# Substitutions in an antibody Fv modelled against the UPF0386 protein Oant_1614

## The starting design

The starting design is a 220-residue antibody Fv whose heavy and light chains both rest against the UPF0386 protein Oant_1614. The target sequence used here may represent a single domain of that protein.

Target: MNISRMEQRVLHVLAQGGYIRHQREDGHICEIECFTREGYLLSDCTMAVFQQLRRKRLIESRMGSPYRISFKGRENVRAQLNNR

Starting design: VH: EVQLQESGPSLVKPSQTLSLTCSVTGDPDSDDKWSWIRKFPGNKLEYMGYINYDGYTEYHPSLKSRISITRDTSKNQYYLQLNSVTTEDTATYYCASEEIPVWGAGTTVTVSS VL: DIVLTQSPATLSVTPGDSVSLSCRASQSVSNYLHWYQQKSHESPRLLIKYASTLASGIPSRFSGSGSGTDFTLSINSVETEDFGMYFCQQDERPPWTFGGGTKLEIK

Modelled complex:
């Protein structure tokens, strides 16, 4: 699976306990904010990066929660570490 | 308020195909996942699989050869098809929204000759 | 598959008692452990998500704790409406699995 450097950086933040809050208008996500586990805003996580991660099923939202790394995303991070 | 209701036959004969419909009303989130879960006699719950907002499906490995989850987004309906049923498929079947979340009321299906 | 073992199978209490229900996973699920309540003739309702986060609309007498393999659902001062089945569920890795349930019943 091909992921950009920025997508990879966001995935690693989420793998460490970060999350992406989102807001909806008319059933569509219109704003997102990515936070580290410590609560700092990661400005590198743009809407474009978020949408690519979601399209690739590397992140997900369940049970009314912010977006978090999916199982597929966690596997992707592990594979990258093993191939360094 | 989002509501889910399962419908379909309450009795199916062995070797036939079980077909259920989940009808969603209210203002559902277009980005949601829609899943099917069943509860066997004896209170054992099994997550059967889901269909994502973009049509991607994922199924429990033990069911993969005979399950199909499909949708009609224009009707806000989601469908479960389970082929070649046996008496072991007797259960209460639920559909559920994963993101909201909310479960339907469930429909009991008995597989018996 | 990750097996979730709930104990006790049945817990008989009087309204006003405080109780704890256990869920143990066969391998670590981190905090990907959720609790559902199912009353007689009703559909399941999410109580606790991600081990300790109270779901929307759930009374504060419910709380969850734990991580890894050992998890606890606590009910402070059980009310008559709380009697029913309680299930834990993990979604750390496919297939997603449920525990066998704990029945909370009136003494």
């Amino acid at each position: 699976m091909n992921i950009s450097r920025m997508e990879q950086r966001v995935l690693h933040v989420l793998a460490q306990g970060g999350y992406i809050r989102h807001q909806r208008e008319d059933g569509h996500i219109c704003e997102i904010e990515c936070f580290t586990r410590e609560g700092y805003l990661l400005s590198d996580c743009t809407m474009a990066v978020f949408q690519q991660l979601r399209r690739k099923r590397l992140i997900e939202s369940r049970m009314g929660s912010p977006y978090r790394i999916s199982f597929k995303g966690r596997e992707n991070v592990r594979a990258q570490l093993n191939n360094r | 308020e989002v509501q889910l209701q399962e419908s379909g036959p309450s009795l199916v004969k062995p070797s036939q195909t079980l077909s259920l419909t989940c009808s969603v009303t209210g203002d559902p989130d277009s980005d949601d996942k829609w899943s099917w879960i069943r509860k066997f006699p004896g209170n054992k719950l099994e997550y059967m699989g889901y269909i994502n907002y973009d049509g991607y499906t994922e199924y429990h490995p033990s069911l993969k050869s005979r399950i199909s989850i499909t949708r009609d987004t224009s009707k806000n309906q989601y469908y479960l098809q389970l082929n070649s049923v046996t008496t072991e498929d007797t259960a209460t079947y639920y559909c559920a929204s994963e993101e909201i979340p909310v479960w339907g009321a469930g429909t009991t299906v008995t597989v018996s000759s | 598959d990750i097996v979730l073992t709930q104990s006790p199978a049945t817990l008989s209490v009087t309204p006003g008692d405080s109780v704890s229900l256990s869920c143990r996973a066969s391998q670590s699920v981190s905090n990907y452990l959720h609790w559902y309540q199912q009353k007689s003739h009703e559909s399941p309702r999410l109580l606790i998500k991600y081990a300790s986060t109270l779901a929307s609309g759930i009374p504060s007498r419910f709380s969850g704790s734990g991580s890894g393999t050992d998890f606890t659902l606590s009910i402070n001062s059980v009310e008559t409406e709380d009697f029913g089945m309680y299930f834990c569920q993990q979604d750390e890795r496919p297939p997603w699995t449920f525990g066998g349930g704990t029945k909370l019943e009136i003494k």

All structures and effects described here come from computation, and none is an experimental measurement. Residues are numbered sequentially along each chain, without a standard antibody scheme.

The Fv covers an arginine-rich surface. The heavy chain faces target R24, R54 and R57, and its CDR-H3 runs along the target loop from S61 to G64. The light chain surrounds target R62 and M63 in that loop and reaches the helical residues F71 and R74. Each variant is made from, and compared with, the best design so far, called the baseline.

## Light Y32E

Light Y32, in CDR-L1, lies against target R74 and hydrogen-bonds to it. With glutamate in its place, the variant comes out far behind in the prediction. The complex has no reliable modelled arrangement, so new contacts cannot be assigned. Glutamate could in principle pair with arginine, but its charge apparently does not replace what the aromatic ring provides.

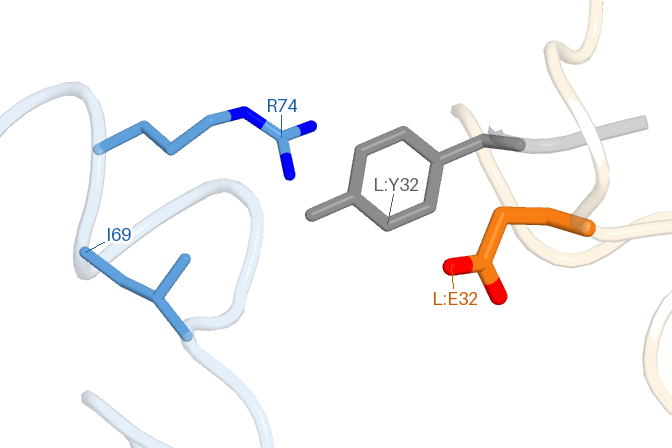
Light Y32E is shown with target I69 and R74, with the old side chain in gray, the new one in orange and target residues in blue. In every panel, a dashed line is a polar contact in that particular model; some don't hold up in repeat predictions, and the text doesn't count them.

## Light D91L

Light D91, in CDR-L3, packs against target R62 and forms a salt bridge with it. Leucine here is predicted to be severely damaging. The model no longer settles on a convincing placement for the Fv. Leucine is similarly branched but nonpolar, and probably leaves the arginine's charge poorly compensated within the interface.

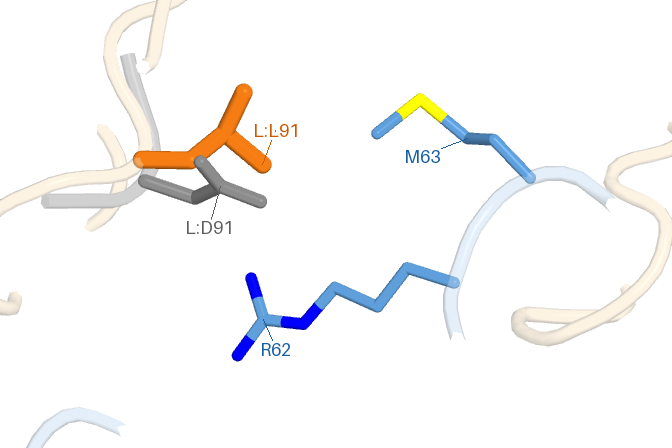
Light D91L, overlaid on the earlier design's pose, is shown with target R62 and M63.

## Light Y32M

Methionine now replaces light Y32, the tyrosine that packs and hydrogen-bonds with target R74. This variant is expected to be a much weaker binder, and its position on the target is uncertain. Since neither an acidic nor a flexible hydrophobic side chain stands in for tyrosine, the site may depend on a flat, rigid ring, its hydroxyl, or both.

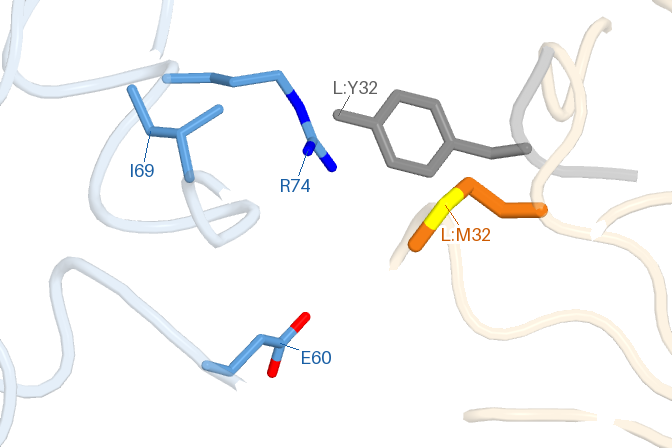
Light Y32M is shown with target E60, I69 and R74.

## Heavy E99I

Heavy E99, in CDR-H3, forms a salt bridge with target R24, packs and hydrogen-bonds with target S61, and makes a backbone hydrogen bond to target G64. Isoleucine is predicted to be tolerated, with little change either way, and the baseline stays as it is. I99 retains the packing on S61 and the backbone bond but loses the polar side-chain contacts. Fit and backbone placement therefore seem more important here than charge.

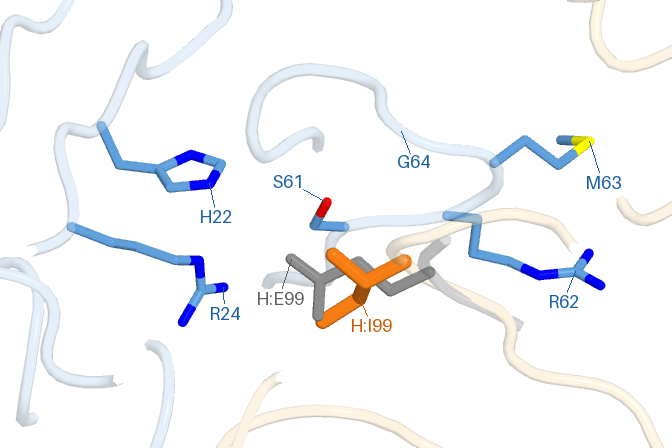
Heavy E99I is shown with target H22, R24, S61, R62, M63 and G64.

## Heavy Y53T

Heavy Y53, in CDR-H2, rests against R54 in a target helix. The threonine variant comes out behind in the prediction. T53 only grazes target R55, and the Fv shifts. Heavy D27 gains contacts with target H28, while heavy D29 loses its packing on target R24, D31 its salt bridge to R24, and S30 its hydrogen bond to target G27. Threonine is probably too short to support R54 as a ring does.

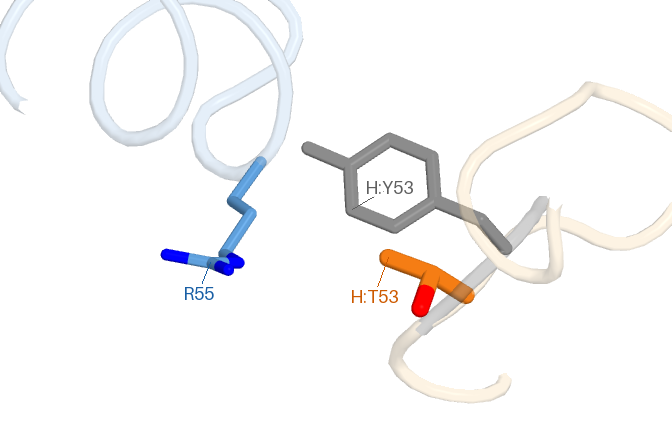
Heavy Y53T is shown with target R55, with the old binder overlaid on the new pose.

## Light P94Y

Light P94, in CDR-L3, packs against target F71. Placing tyrosine here is predicted to be damaging. Y94 finds no consistent contact with the target, heavy K33 loses its salt bridge to target E60, and light Y50 trades packing on target M63 for S65. Two aromatic rings might seem a natural pair, but the compact proline probably fits better and helps shape the loop.

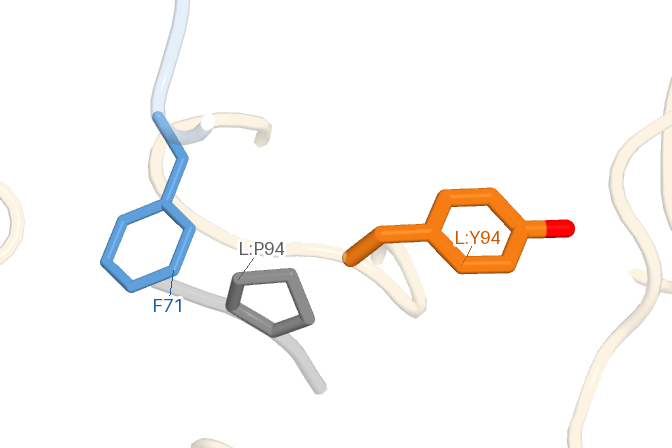
Light P94Y is shown with target F71.

## Light E92D

Light E92, in CDR-L3, holds target R74 through a salt bridge and a hydrogen bond from its own backbone. The shorter aspartate comes out about level in the prediction and is not carried forward. D92 preserves both interactions, suggesting that either acid can serve. Light Y50 loses its packing on target M63, and light Y32 loses its contacts with R74. The latter loss has no evident net cost, so those contacts alone may not explain the sensitivity of light position 32.

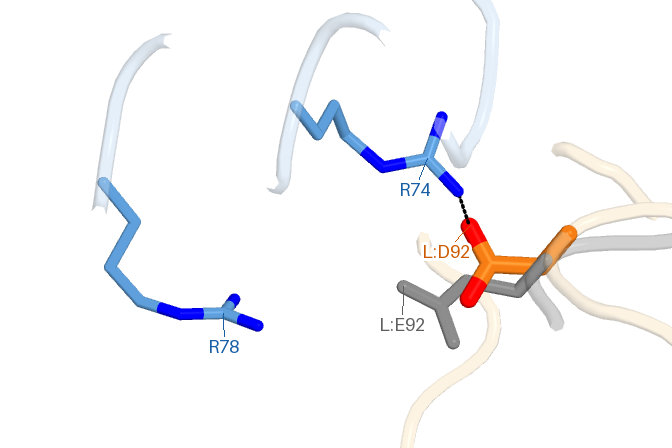
Light E92D is shown with target R74 and R78.

## Heavy Y56V

Heavy Y56, in CDR-H2, lies against R57 in a target loop. The valine variant is expected to be a weaker binder. V56 still touches R57, while light Y36 takes the place of light Y50 against target M63. A small branched side chain likely covers the long arginine less effectively than a ring.

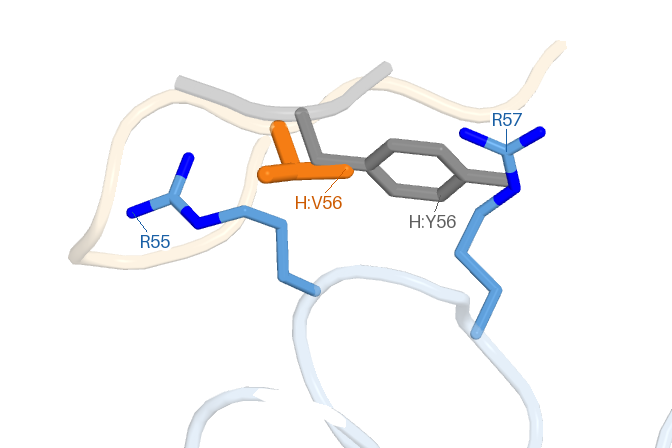
Heavy Y56V is shown with target R55 and R57, with the old binder overlaid on the new pose.

## Heavy Y53F

This substitution removes only the hydroxyl from heavy Y53, whose side chain packs on target R54. It is predicted to be advantageous, and the variant becomes the baseline. F53 packs on the same arginine, so the contacts do not explain the gain. Read alongside the threonine variant, the result suggests that the ring is the useful part and that the hydroxyl may carry an uncompensated cost of shedding water.

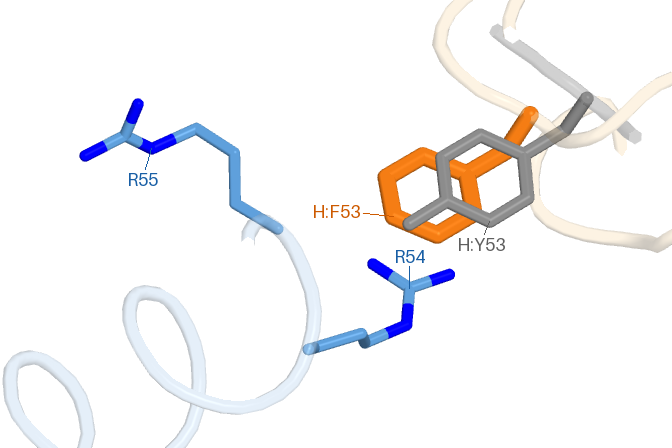
Heavy Y53F is shown with target R54 and R55.

## Heavy E98G

In the baseline, heavy E98 of CDR-H3 forms a salt bridge with target R62 and a backbone hydrogen bond with target M63. Glycine puts the variant far behind in the prediction, and no dependable binding arrangement emerges. Losing the acid and loosening the loop could both contribute. As with light D91L, removing a charged partner of R62 appears costly.

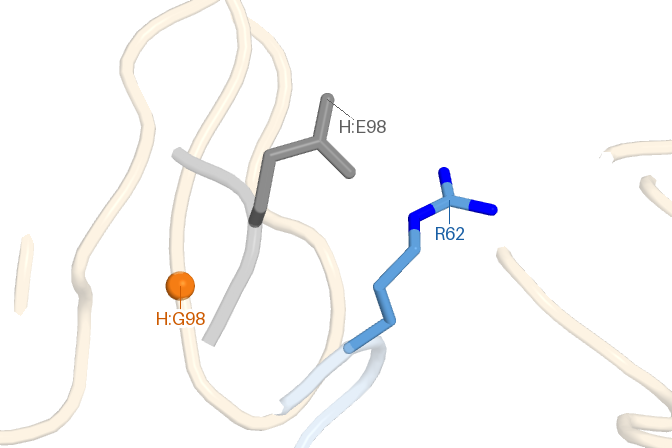
Heavy E98G, overlaid on the earlier design's pose, is shown with target R62.

## Light P94G

Glycine replaces light P94, the CDR-L3 residue that rests on target F71. A much weaker binder is expected. The model cannot place this Fv with confidence. Both a larger and a smaller residue fare worse than proline, which points to a need for its constrained backbone and close fit.

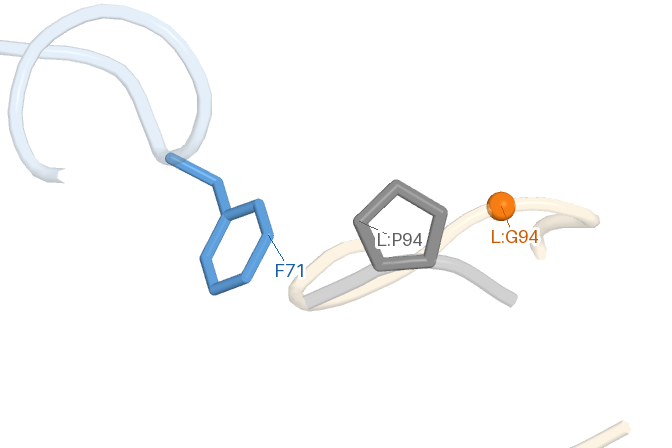
Light P94G is shown with target F71.

## Heavy D29E

Heavy D29, in CDR-H1, packs against R24 on a target strand and forms a salt bridge with it. Lengthening it to glutamate brings the variant out ahead in the prediction, and the substitution joins heavy Y53F in the baseline.

E29 itself makes no lasting target contact. Instead, heavy D32 takes over the salt bridges to target R24 and R54 from heavy D31, and the backbone of heavy S30 hydrogen-bonds to R24. The benefit seems indirect, arising from a rearranged CDR-H1 that presents a different acid to the arginines.

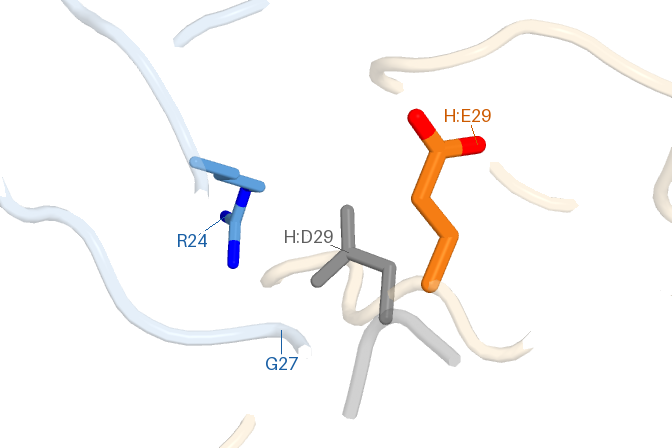
Heavy D29E is shown with target R24 and G27.

## Heavy D32W

Heavy D32 now forms salt bridges with target R24 and R54 and a hydrogen bond with target Y67. Tryptophan at this position is predicted to be damaging. W32 merely brushes R24. Heavy D31 resumes its salt bridges to both arginines, but heavy S30 and E99 lose their bonds to R24, and E99 also loses a hydrogen bond to target H22. The bulky ring probably disrupts a polar network that suits a small acid.

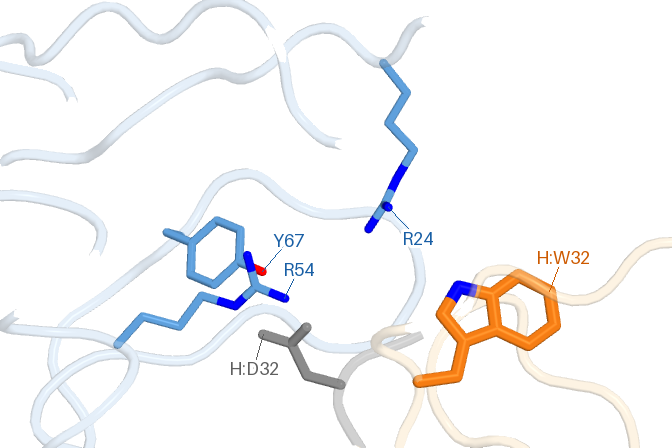
Heavy D32W is shown with target R24, R54 and Y67.

## Heavy E99Y

In the current baseline, heavy E99 interacts with target H22, R24 and S61 and keeps its backbone bond to target G64. With tyrosine, the design is expected to be a far weaker binder. Y99 packs on H22 and G64 and retains the backbone bond, but the salt bridge to R24, the hydrogen bond to H22 and the packing on S61 disappear. Isoleucine was tolerated without the salt bridge, though in an earlier baseline, so the ring's size and shape are likelier causes than lost charge alone.

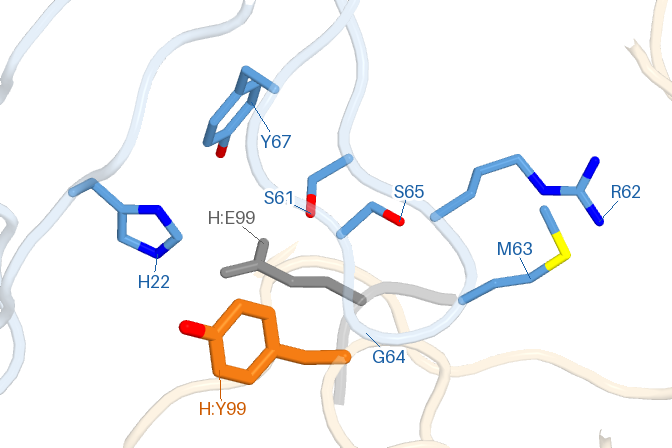
Heavy E99Y is shown with target H22, S61, R62, M63, G64, S65 and Y67.

## Heavy N52R

Heavy N52, in CDR-H2, makes only a glancing contact with target R57. Arginine is predicted to be advantageous and is added to the baseline.

R52 packs against R57 and hydrogen-bonds to the backbone of target R54. Elsewhere, heavy S30 switches its hydrogen bond from target R24 to G27, heavy D32 gains packing on target Y67 but loses its salt bridge to R24, and heavy E99 packs on target H22. Arginine's reach and ability to donate a hydrogen bond to a backbone carbonyl seem to outweigh repulsion from this positive surface.

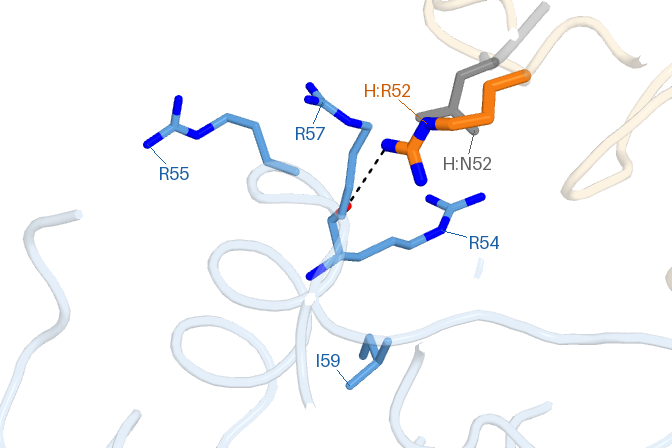
Heavy N52R is shown with target R54, R55, R57 and I59.

## Heavy R52G

Glycine removes the side chain of heavy R52, which reaches the backbone of target R54 and lies along target R57. The variant falls far behind in the prediction. G52 has no persistent target contact. Heavy D54 gains a salt bridge with R57, but heavy S30 loses target G27 and heavy E99 loses its packing on target H22. Together with the asparagine comparison, this suggests that the site rewards a side chain long enough to reach the target.

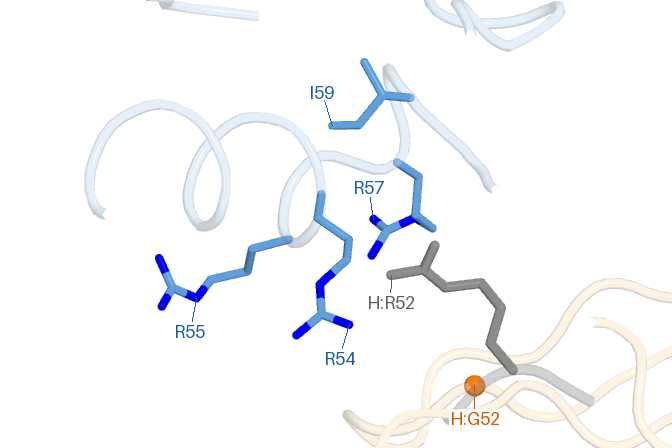
Heavy R52G is shown with target R54, R55, R57 and I59.

## The final design

The best design carries heavy D29E/N52R/Y53F and the original light chain. It comes out far ahead of the starting design in the prediction, and its interface is modelled with confidence.

Final design: VH: EVQLQESGPSLVKPSQTLSLTCSVTGDPESDDKWSWIRKFPGNKLEYMGYIRFDGYTEYHPSLKSRISITRDTSKNQYYLQLNSVTTEDTATYYCASEEIPVWGAGTTVTVSS VL: DIVLTQSPATLSVTPGDSVSLSCRASQSVSNYLHWYQQKSHESPRLLIKYASTLASGIPSRFSGSGSGTDFTLSINSVETEDFGMYFCQQDERPPWTFGGGTKLEIK

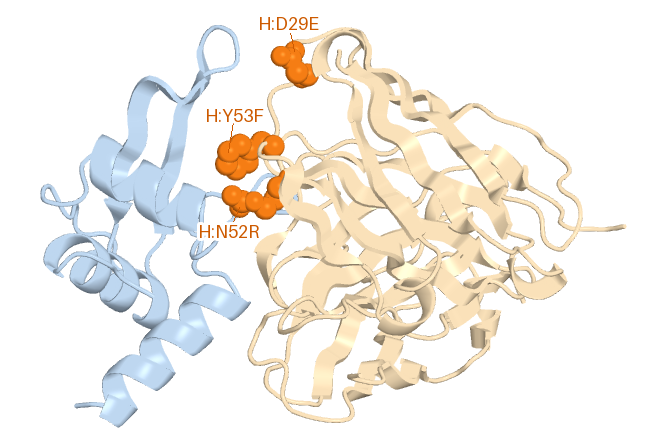
The whole final complex is shown with the target in pale blue, the binder in pale orange and the side chains that differ from the start as orange spheres.

## What this target wants from a binder

The predictions favor acids at light 91 and heavy 98 around target R62, with CDR-H3 backbone bonds along the same target loop. Light H34, L46, K49 and Y50 and heavy P101 enclose the neighboring target M63, although these positions are untested. At target F71 and R74, the preferred light-chain residues are proline at 94, tyrosine at 32 and either acid at 92.

Near target R54 and R57, the predictions favor rings at heavy 53 and 56, with phenylalanine preferred at 53, and a long hydrogen-bond donor such as arginine at heavy 52. In CDR-H1, they favor aspartate at heavy 32 beside target Y67 and glutamate at heavy 29, which seems to act through loop arrangement. Heavy 99 accepts glutamate or, in the starting design, isoleucine.

The predictions argue against bulky aromatics at heavy 32, heavy 99 and light 94, against glycine at heavy 52, heavy 98 and light 94, and against replacing the contacting rings with smaller or more flexible side chains. Although the target surface is rich in arginine, the computed preferences follow shape and reach as well as charge.